# An antibody Fv against an XRE family regulator

The starting design is an antibody Fv whose loops sit across helices and connecting loops of its target, an XRE family transcriptional regulator from Bacillota. All structures and outcomes here are computed, not measured.

Target: MYNNLEAEIARKKIKKPDIAEKIGRTYNTLNLKISGKYPFTYDEALIIHESFFPECDFKELFKKSDLKNVS

Starting design: VH: QVQLVQSGAEVKKPGASVKVSCKAFGYTFTKYDIHWVRQAPGQGLEWVGWIGGKTGITNYAQKFQGRVTMTRDTSISTAYMELSRLRSDDTAVYYCARSAIIGGKWDIWGQGTMVTVSS VL: DIQMTQSPSSVSASVGDRVTIACRASESIDDYLNWYQQRPGKAPQLLIYAASNLQSGVPSRFSGSGSGTDFTLTINSLQPEDFATYYCQQGFDRPKTFGGGTKLEIK

Predicted starting complex, target first:
Amino acid sequence: MYNNLEAEIARKKIKKPDIAEKIGRTYNTLNLKISGKYPFTYDEALIIHESFFPECDFKELFKKSDLKNVS
Amino acid sequence: QVQLVQSGAEVKKPGASVKVSCKAFGYTFTKYDIHWVRQAPGQGLEWVGWIGGKTGITNYAQKFQGRVTMTRDTSISTAYMELSRLRSDDTAVYYCARSAIIGGKWDIWGQGTMVTVSS
Amino acid sequence: DIQMTQSPSSVSASVGDRVTIACRASESIDDYLNWYQQRPGKAPQLLIYAASNLQSGVPSRFSGSGSGTDFTLTINSLQPEDFATYYCQQGFDRPKTFGGGTKLEIK
Repeated sequence: MYNNLEAEIARKKIKKPDIAEKIGRTYNTLNLKISGKYPFTYDEALIIHESFFPECDFKELFKKSDLKNVS
Repeated sequence: QVQLVQSGAEVKKPGASVKVSCKAFGYTFTKYDIHWVRQAPGQGLEWVGWIGGKTGITNYAQKFQGRVTMTRDTSISTAYMELSRLRSDDTAVYYCARSAIIGGKWDIWGQGTMVTVSS
Repeated sequence: DIQMTQSPSSVSASVGDRVTIACRASESIDDYLNWYQQRPGKAPQLLIYAASNLQSGVPSRFSGSGSGTDFTLTINSLQPEDFATYYCQQGFDRPKTFGGGTKLEIK
């Protein structure tokens, strides 16, 4: 689960279909990636960061907050 | 002046391939993506696929998967669509259209390229 | 795939008339709906994007409304140059899909 990514999407009022369009994926596939069920490729993460969140720290934006405690 | 200029009409035999070009003028090519759409004579519009202008990542309609290849050359601001193993029902006008990152609007279209497939 | 149902398939109207064209999506597409005008032998031209935004250079007699699944293009005070085919198109999800078109003919 990419909680920081979800928070930034909501904060900036970015529409998820625009993100999916930019990385060339379906809306459902994007939601599965954001939830952590499917991985982002490195190129997908770079495109999202560069196109929508260039002001955010890349590592923090894509910090994975999984359902299990990160130990 | 912002425009997309496509290559000229093509006449092909069944089983051949065609490569259509779409050259961009008047804007930064890598800031926009390119959609390809076709229209058979007297018919509606059908999405063929998409290519990211900056990345070159592609996504094709399932109907064309395995027969279409989309490429681009950023040094000459040109997108290409190649369709192989042509059959008569591929006869159509093929359009390129640019789309912005945000808003999903396709504001500039090429003039179209007629591809005729006949024996 | 998101199916776009456009109605009517054709309409006959006179110069000065008000014409309304409907487009329905098989599932919600939010406001990701574009309207295009296509004259015979020409490429489609964008009229309306994001359901209701008028594209630059398009006359104000064109307007769009709707969100979710039901959308409308309205042409007020029809002009001779408006006799063309109109297409809706969803930009919400892949594959991108178009309505079947509405041919607007002079009466």

Numbering runs sequentially along each chain, without an antibody scheme. Target Glu21 meets heavy-chain His35 and light-chain Arg94 and Lys96, while target Lys22 pairs with heavy-chain Asp33. The light chain also covers target Lys15, Pro17, Asp18 and Tyr27, and the heavy chain reaches target Ile47, Glu50 and Phe52.

Each step edits the incumbent, the best design so far, and only an improvement is carried forward.

## CDR-H2 and CDR-L3

Problem 1. Heavy-chain Ile57 only grazes target Ile23. Does predicted binding survive Ile57Lys intact?

Solution. Yes, intact but no better, so the incumbent stays. The lysine hydrogen-bonds to the backbone of target Ile23 and forms a salt bridge with Glu44. Repulsion from nearby target Arg25 may cancel those gains.

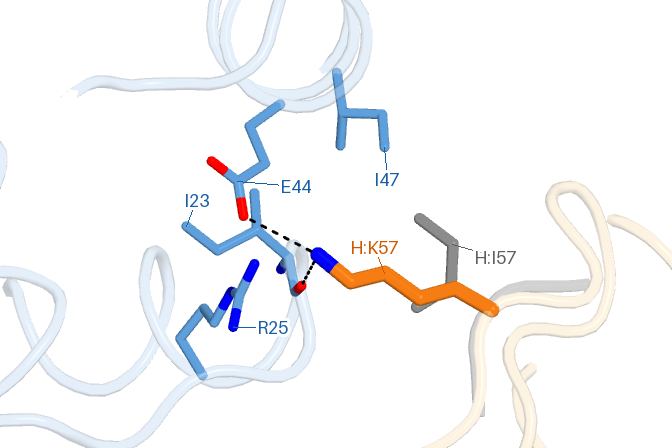
Heavy-chain Ile57Lys with target Ile23, Arg25, Glu44 and Ile47; close-ups show the old side chain gray, the new one orange and target residues blue. Dashes in these pictures mark polar contacts in a single prediction; some don't hold up in repeat predictions, and the text doesn't count them.

Problem 2. Light-chain Asp93 rests against target Thr26 and Tyr27 and hydrogen-bonds to the latter's backbone. With Asp93Trp, is the binder predicted to become less sticky?

Solution. Yes, far less sticky. The variant cannot be placed reliably on the target. Tryptophan probably crowds the site and cannot accept the backbone hydrogen bond.

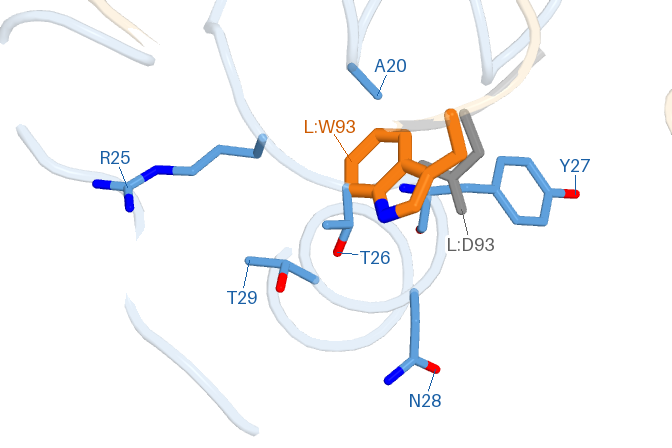
Light-chain Asp93Trp, laid onto the incumbent's pose, with target Ala20, Arg25, Thr26, Tyr27, Asn28 and Thr29.

Problem 3. Heavy-chain Lys54 forms a salt bridge with target Glu50. Does Lys54His make this a weaker binder in the prediction?

Solution. No, predicted binding is about unchanged. The histidine finds no lasting contact. Elsewhere, target Glu21 loses its hydrogen bond with heavy-chain His35 and lies near the like charge of heavy-chain Asp33. The lost salt bridge seems to contribute little.

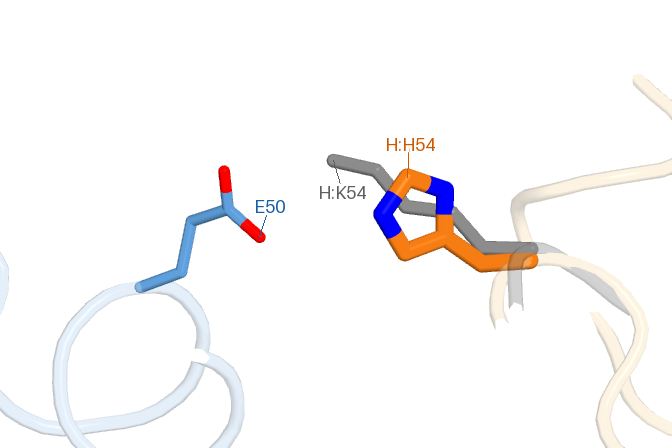
Heavy-chain Lys54His with target Glu50.

## Around target Pro17, Glu21 and Lys22

Problem 4. Light-chain Phe92 lies against target Pro17. Is binding expected to survive Phe92Val intact?

Solution. No, it weakens sharply, and no dependable pose emerges. Aromatic rings stack well on proline, and valine is probably too short to replace that surface.

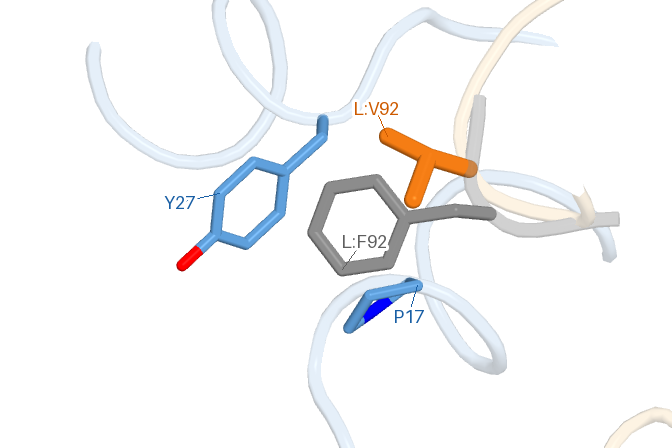
Light-chain Phe92Val with target Pro17 and Tyr27.

Problem 5. Heavy-chain Asp33 makes a salt bridge with target Lys22. Can you tell whether the modelled binder becomes less sticky with Asp33Ile?

Solution. It does, by a large margin, and its placement becomes uncertain. Isoleucine likely leaves the lysine's charge facing a nonpolar group.

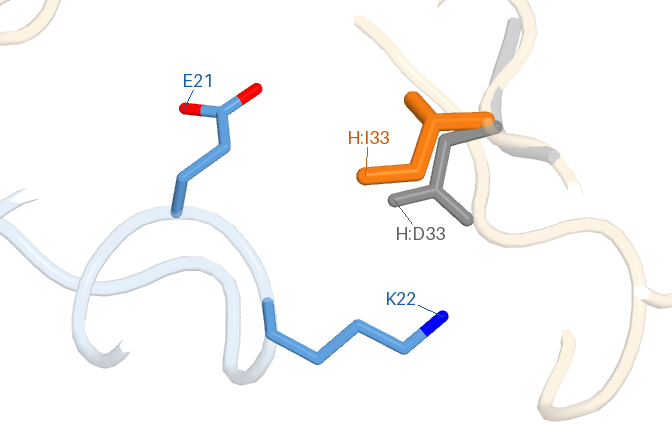
Heavy-chain Asp33Ile, laid onto the incumbent's pose, with target Glu21 and Lys22.

Problem 6. Return to light-chain Phe92, resting on target Pro17. Does Phe92Tyr make a weaker predicted binder?

Solution. No, it fares about the same, and phenylalanine stays. Tyrosine keeps the proline contact. Set beside valine, this suggests that the ring matters and the hydroxyl is merely tolerated.

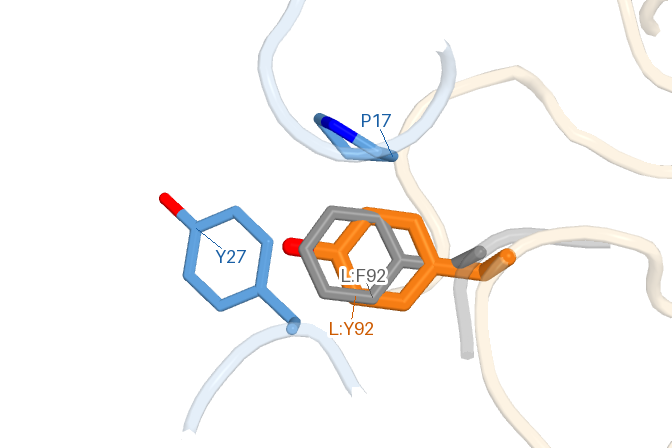
Light-chain Phe92Tyr with target Pro17 and Tyr27.

Problem 7. Heavy-chain His35 hydrogen-bonds to target Glu21. Does computed binding survive His35Thr intact?

Solution. Yes, intact. Threonine has no stable contact with the target, while the backbone of heavy-chain Gly103 gains a hydrogen bond to target Asp18. That bond may compensate, or the glutamate's other partners may suffice.

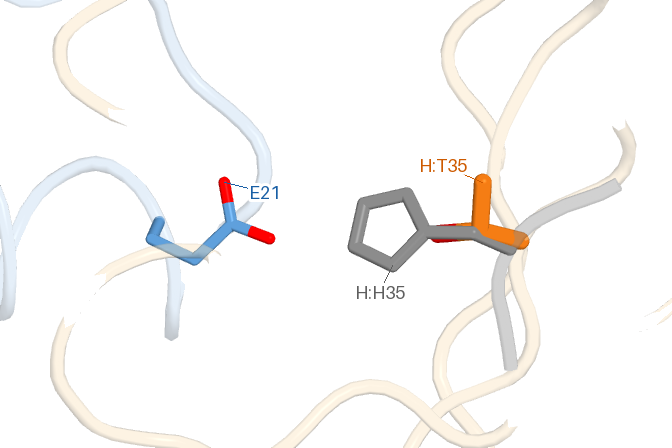
Heavy-chain His35Thr with target Glu21.

## Along target Glu21 to Tyr27

Problem 8. The starting design is still the incumbent, with heavy-chain Ile57 brushing target Ile23. With Ile57Glu, is the binder predicted to become less sticky?

Solution. Yes, less sticky. The new glutamate sits close to target Glu44. Lysine finds both attraction and repulsion here, whereas glutamate appears to meet repulsion with nothing to offset it.

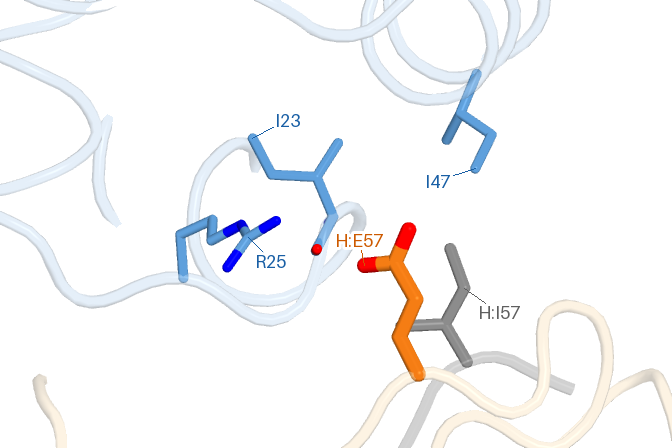
Heavy-chain Ile57Glu with target Ile23, Arg25 and Ile47.

Problem 9. Light-chain Arg94 touches target Gly24 and holds target Glu21 by a salt bridge and a hydrogen bond to its backbone. Does Arg94Leu make a weaker predicted binder?

Solution. No, a far stronger one, which becomes the incumbent. Leucine settles against target Gly24 and Arg25. Heavy-chain Asn59 gains a hydrogen bond to the backbone of target Gly24, and the heavy-chain Gly103 backbone gains one to target Asp18. A compact, uncharged side chain probably suits this arginine-bearing loop and lets the heavy chain seat better.

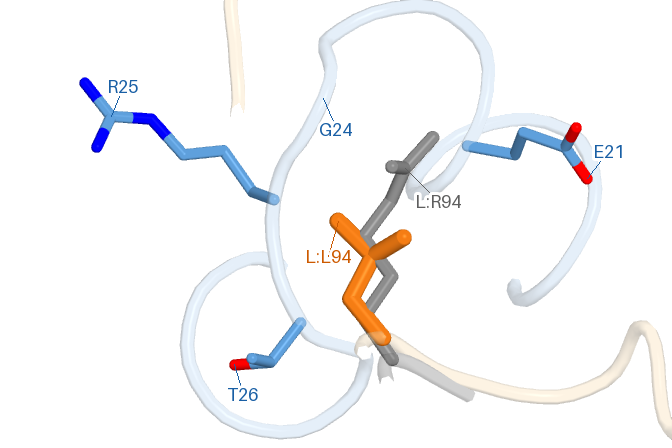
Light-chain Arg94Leu with target Glu21, Gly24, Arg25 and Thr26.

Problem 10. Light-chain Lys96 forms a salt bridge with target Glu21. Does predicted binding survive Lys96Tyr intact?

Solution. No, it weakens greatly, leaving no trustworthy pose. With light-chain Arg94 already gone, the glutamate loses its remaining salt bridge, and tyrosine's bulk may add to the cost.

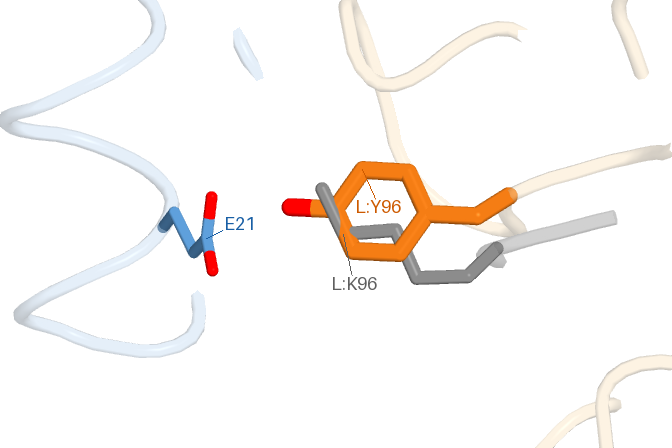
Light-chain Lys96Tyr with target Glu21.

Problem 11. Light-chain Asp93 still contacts target Thr26 and Tyr27, with a hydrogen bond to the tyrosine's backbone. With Asp93Glu, does the modelled binder become less sticky?

Solution. Yes, far less. Glutamate merely skims target Tyr27. Light-chain Leu94 trades target Gly24 and Arg25 for Glu21, and heavy-chain Trp50 loses its contact with target Gly24. Since the charge is unchanged, this step, like the tryptophan one, suggests that aspartate's short reach is important.

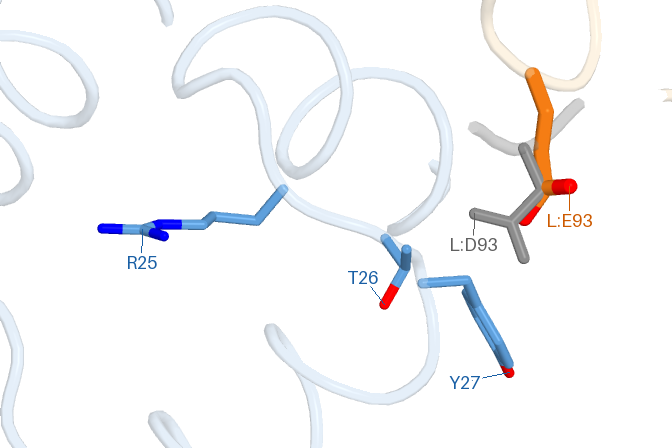
Light-chain Asp93Glu with target Arg25, Thr26 and Tyr27.

## The heavy-chain loops

Problem 12. Heavy-chain Gly104, in CDR-H3, makes only glancing contact with target Asp18 and Glu21. Does Gly104Ser make a weaker predicted binder?

Solution. No, a stronger one, and the edit joins light-chain Arg94Leu in the incumbent. Serine hydrogen-bonds to target Glu21. Its small hydroxyl likely gives the carboxylate another partner without crowding it.

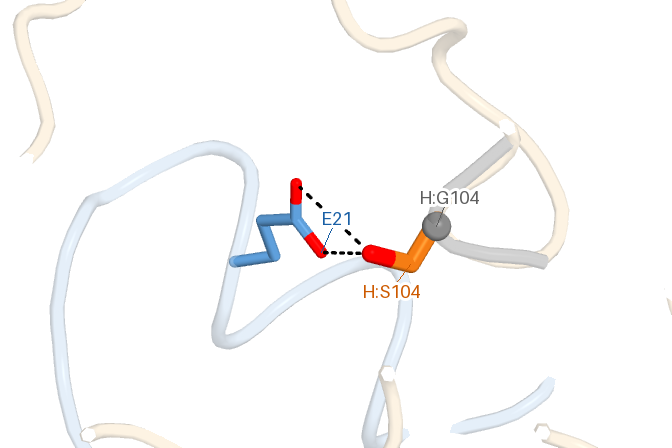
Heavy-chain Gly104Ser with target Glu21.

Problem 13. Heavy-chain Asp33, in CDR-H1, now presses against target Lys22 as well as pairing with its charge. Is binding expected to survive Asp33Ser intact?

Solution. No, it weakens severely. Serine keeps no consistent contact with the target. Polarity alone apparently cannot replace aspartate's charge and reach.

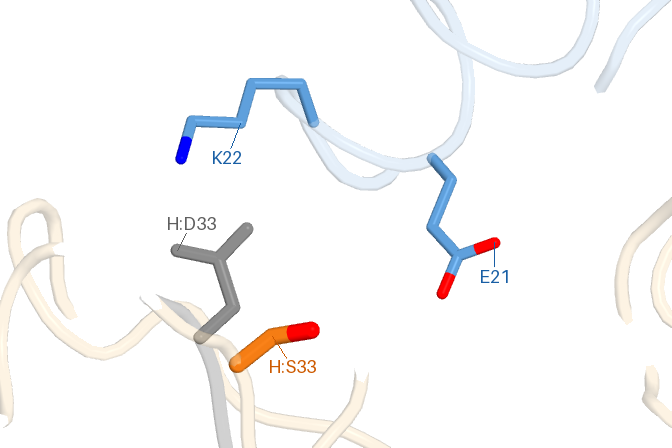
Heavy-chain Asp33Ser with target Glu21 and Lys22.

Problem 14. In this incumbent, heavy-chain Ile57 lightly brushes target Ile23, Asp43 and Glu44. With Ile57Lys in this setting, is the binder predicted to become less sticky?

Solution. No, about equally sticky, so isoleucine stays. Lysine leans on target Ile23 but again approaches Arg25, while heavy-chain Ile101 loses contact with target Lys22. Gains and costs seem to balance.

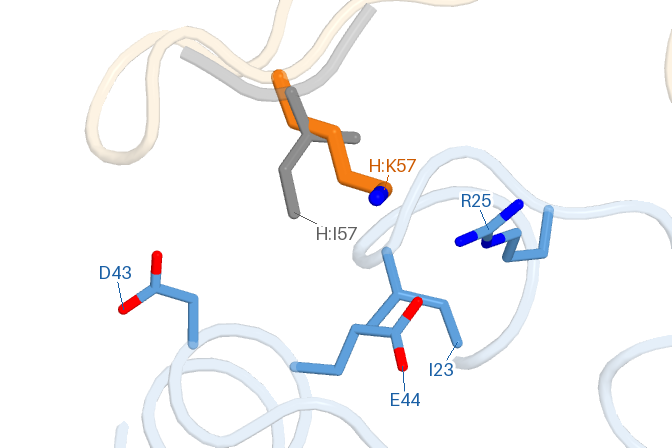
Heavy-chain Ile57Lys with target Ile23, Arg25, Asp43 and Glu44.

Problem 15. Heavy-chain Asp33 retains its packing and salt bridge with target Lys22. Does Asp33Tyr make a weaker predicted binder?

Solution. Yes, a far weaker one, with no convincing placement. Isoleucine, serine and tyrosine differ in size and polarity, but all lack the negative charge, making its loss the likeliest common cause.

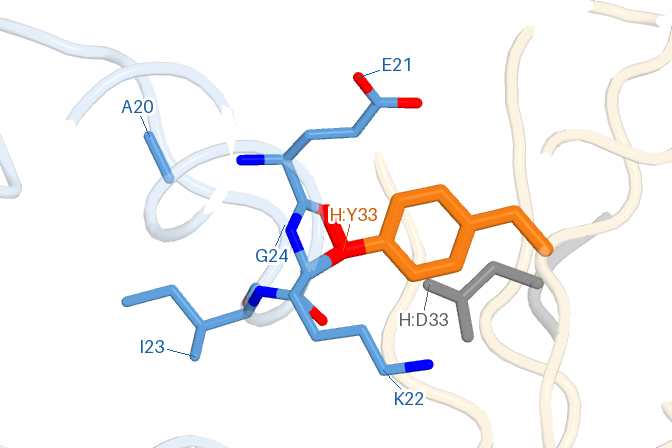
Heavy-chain Asp33Tyr with target Ala20, Glu21, Lys22, Ile23 and Gly24.

Problem 16. Heavy-chain Gly103, in CDR-H3, hydrogen-bonds through its backbone to target Asp18. Does computed binding survive Gly103Asn intact?

Solution. Yes, and it improves, so the edit is kept. Asparagine preserves the backbone bond and adds a hydrogen bond to target Lys15. Heavy-chain Ile102 comes to rest on target Asp18, while heavy-chain Ile101 leaves target Lys22. The new contacts apparently outweigh that loss.

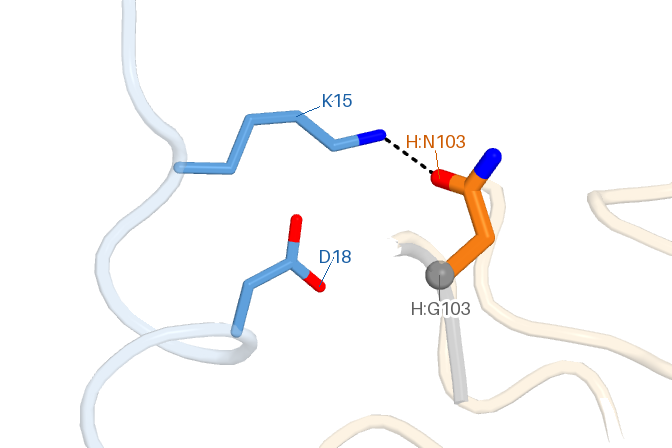
Heavy-chain Gly103Asn with target Lys15 and Asp18.

## The whole interface

The best design carries light-chain Arg94Leu with heavy-chain Gly104Ser and Gly103Asn, and is predicted to bind far better than the start, in a confidently modelled pose.

Final design: VH: QVQLVQSGAEVKKPGASVKVSCKAFGYTFTKYDIHWVRQAPGQGLEWVGWIGGKTGITNYAQKFQGRVTMTRDTSISTAYMELSRLRSDDTAVYYCARSAIINSKWDIWGQGTMVTVSS VL: DIQMTQSPSSVSASVGDRVTIACRASESIDDYLNWYQQRPGKAPQLLIYAASNLQSGVPSRFSGSGSGTDFTLTINSLQPEDFATYYCQQGFDLPKTFGGGTKLEIK

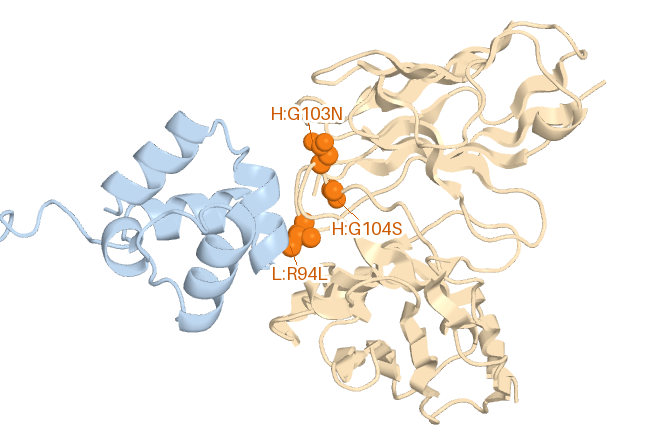
The final complex, with the target pale blue, the binder pale orange and side chains that differ from the start as orange spheres.

What does this target want? The predictions favor opposite charges facing target Glu21 and Lys22, supplied by light-chain Lys96 and heavy-chain Asp33. Along CDR-L3, they favor an aromatic ring at position 92 on target Pro17, a short aspartate at 93 for the backbone of target Tyr27, and leucine over arginine at 94 against target Gly24 and Arg25. In CDR-H3, they favor small polar side chains, with heavy-chain Asn103 reaching target Lys15 and heavy-chain Ser104 reaching target Glu21. Light-chain Asp31 and Tyr32 and heavy-chain Trp50 also line the interface, though no step tests them.

Heavy-chain positions 35, 54 and 57 each tolerate a substitution without gaining from it. The predictions argue against an acid at heavy-chain 57, a longer or bulkier residue at light-chain 93, loss of the ring at light-chain 92, and removal of the charge at either heavy-chain 33 or light-chain 96.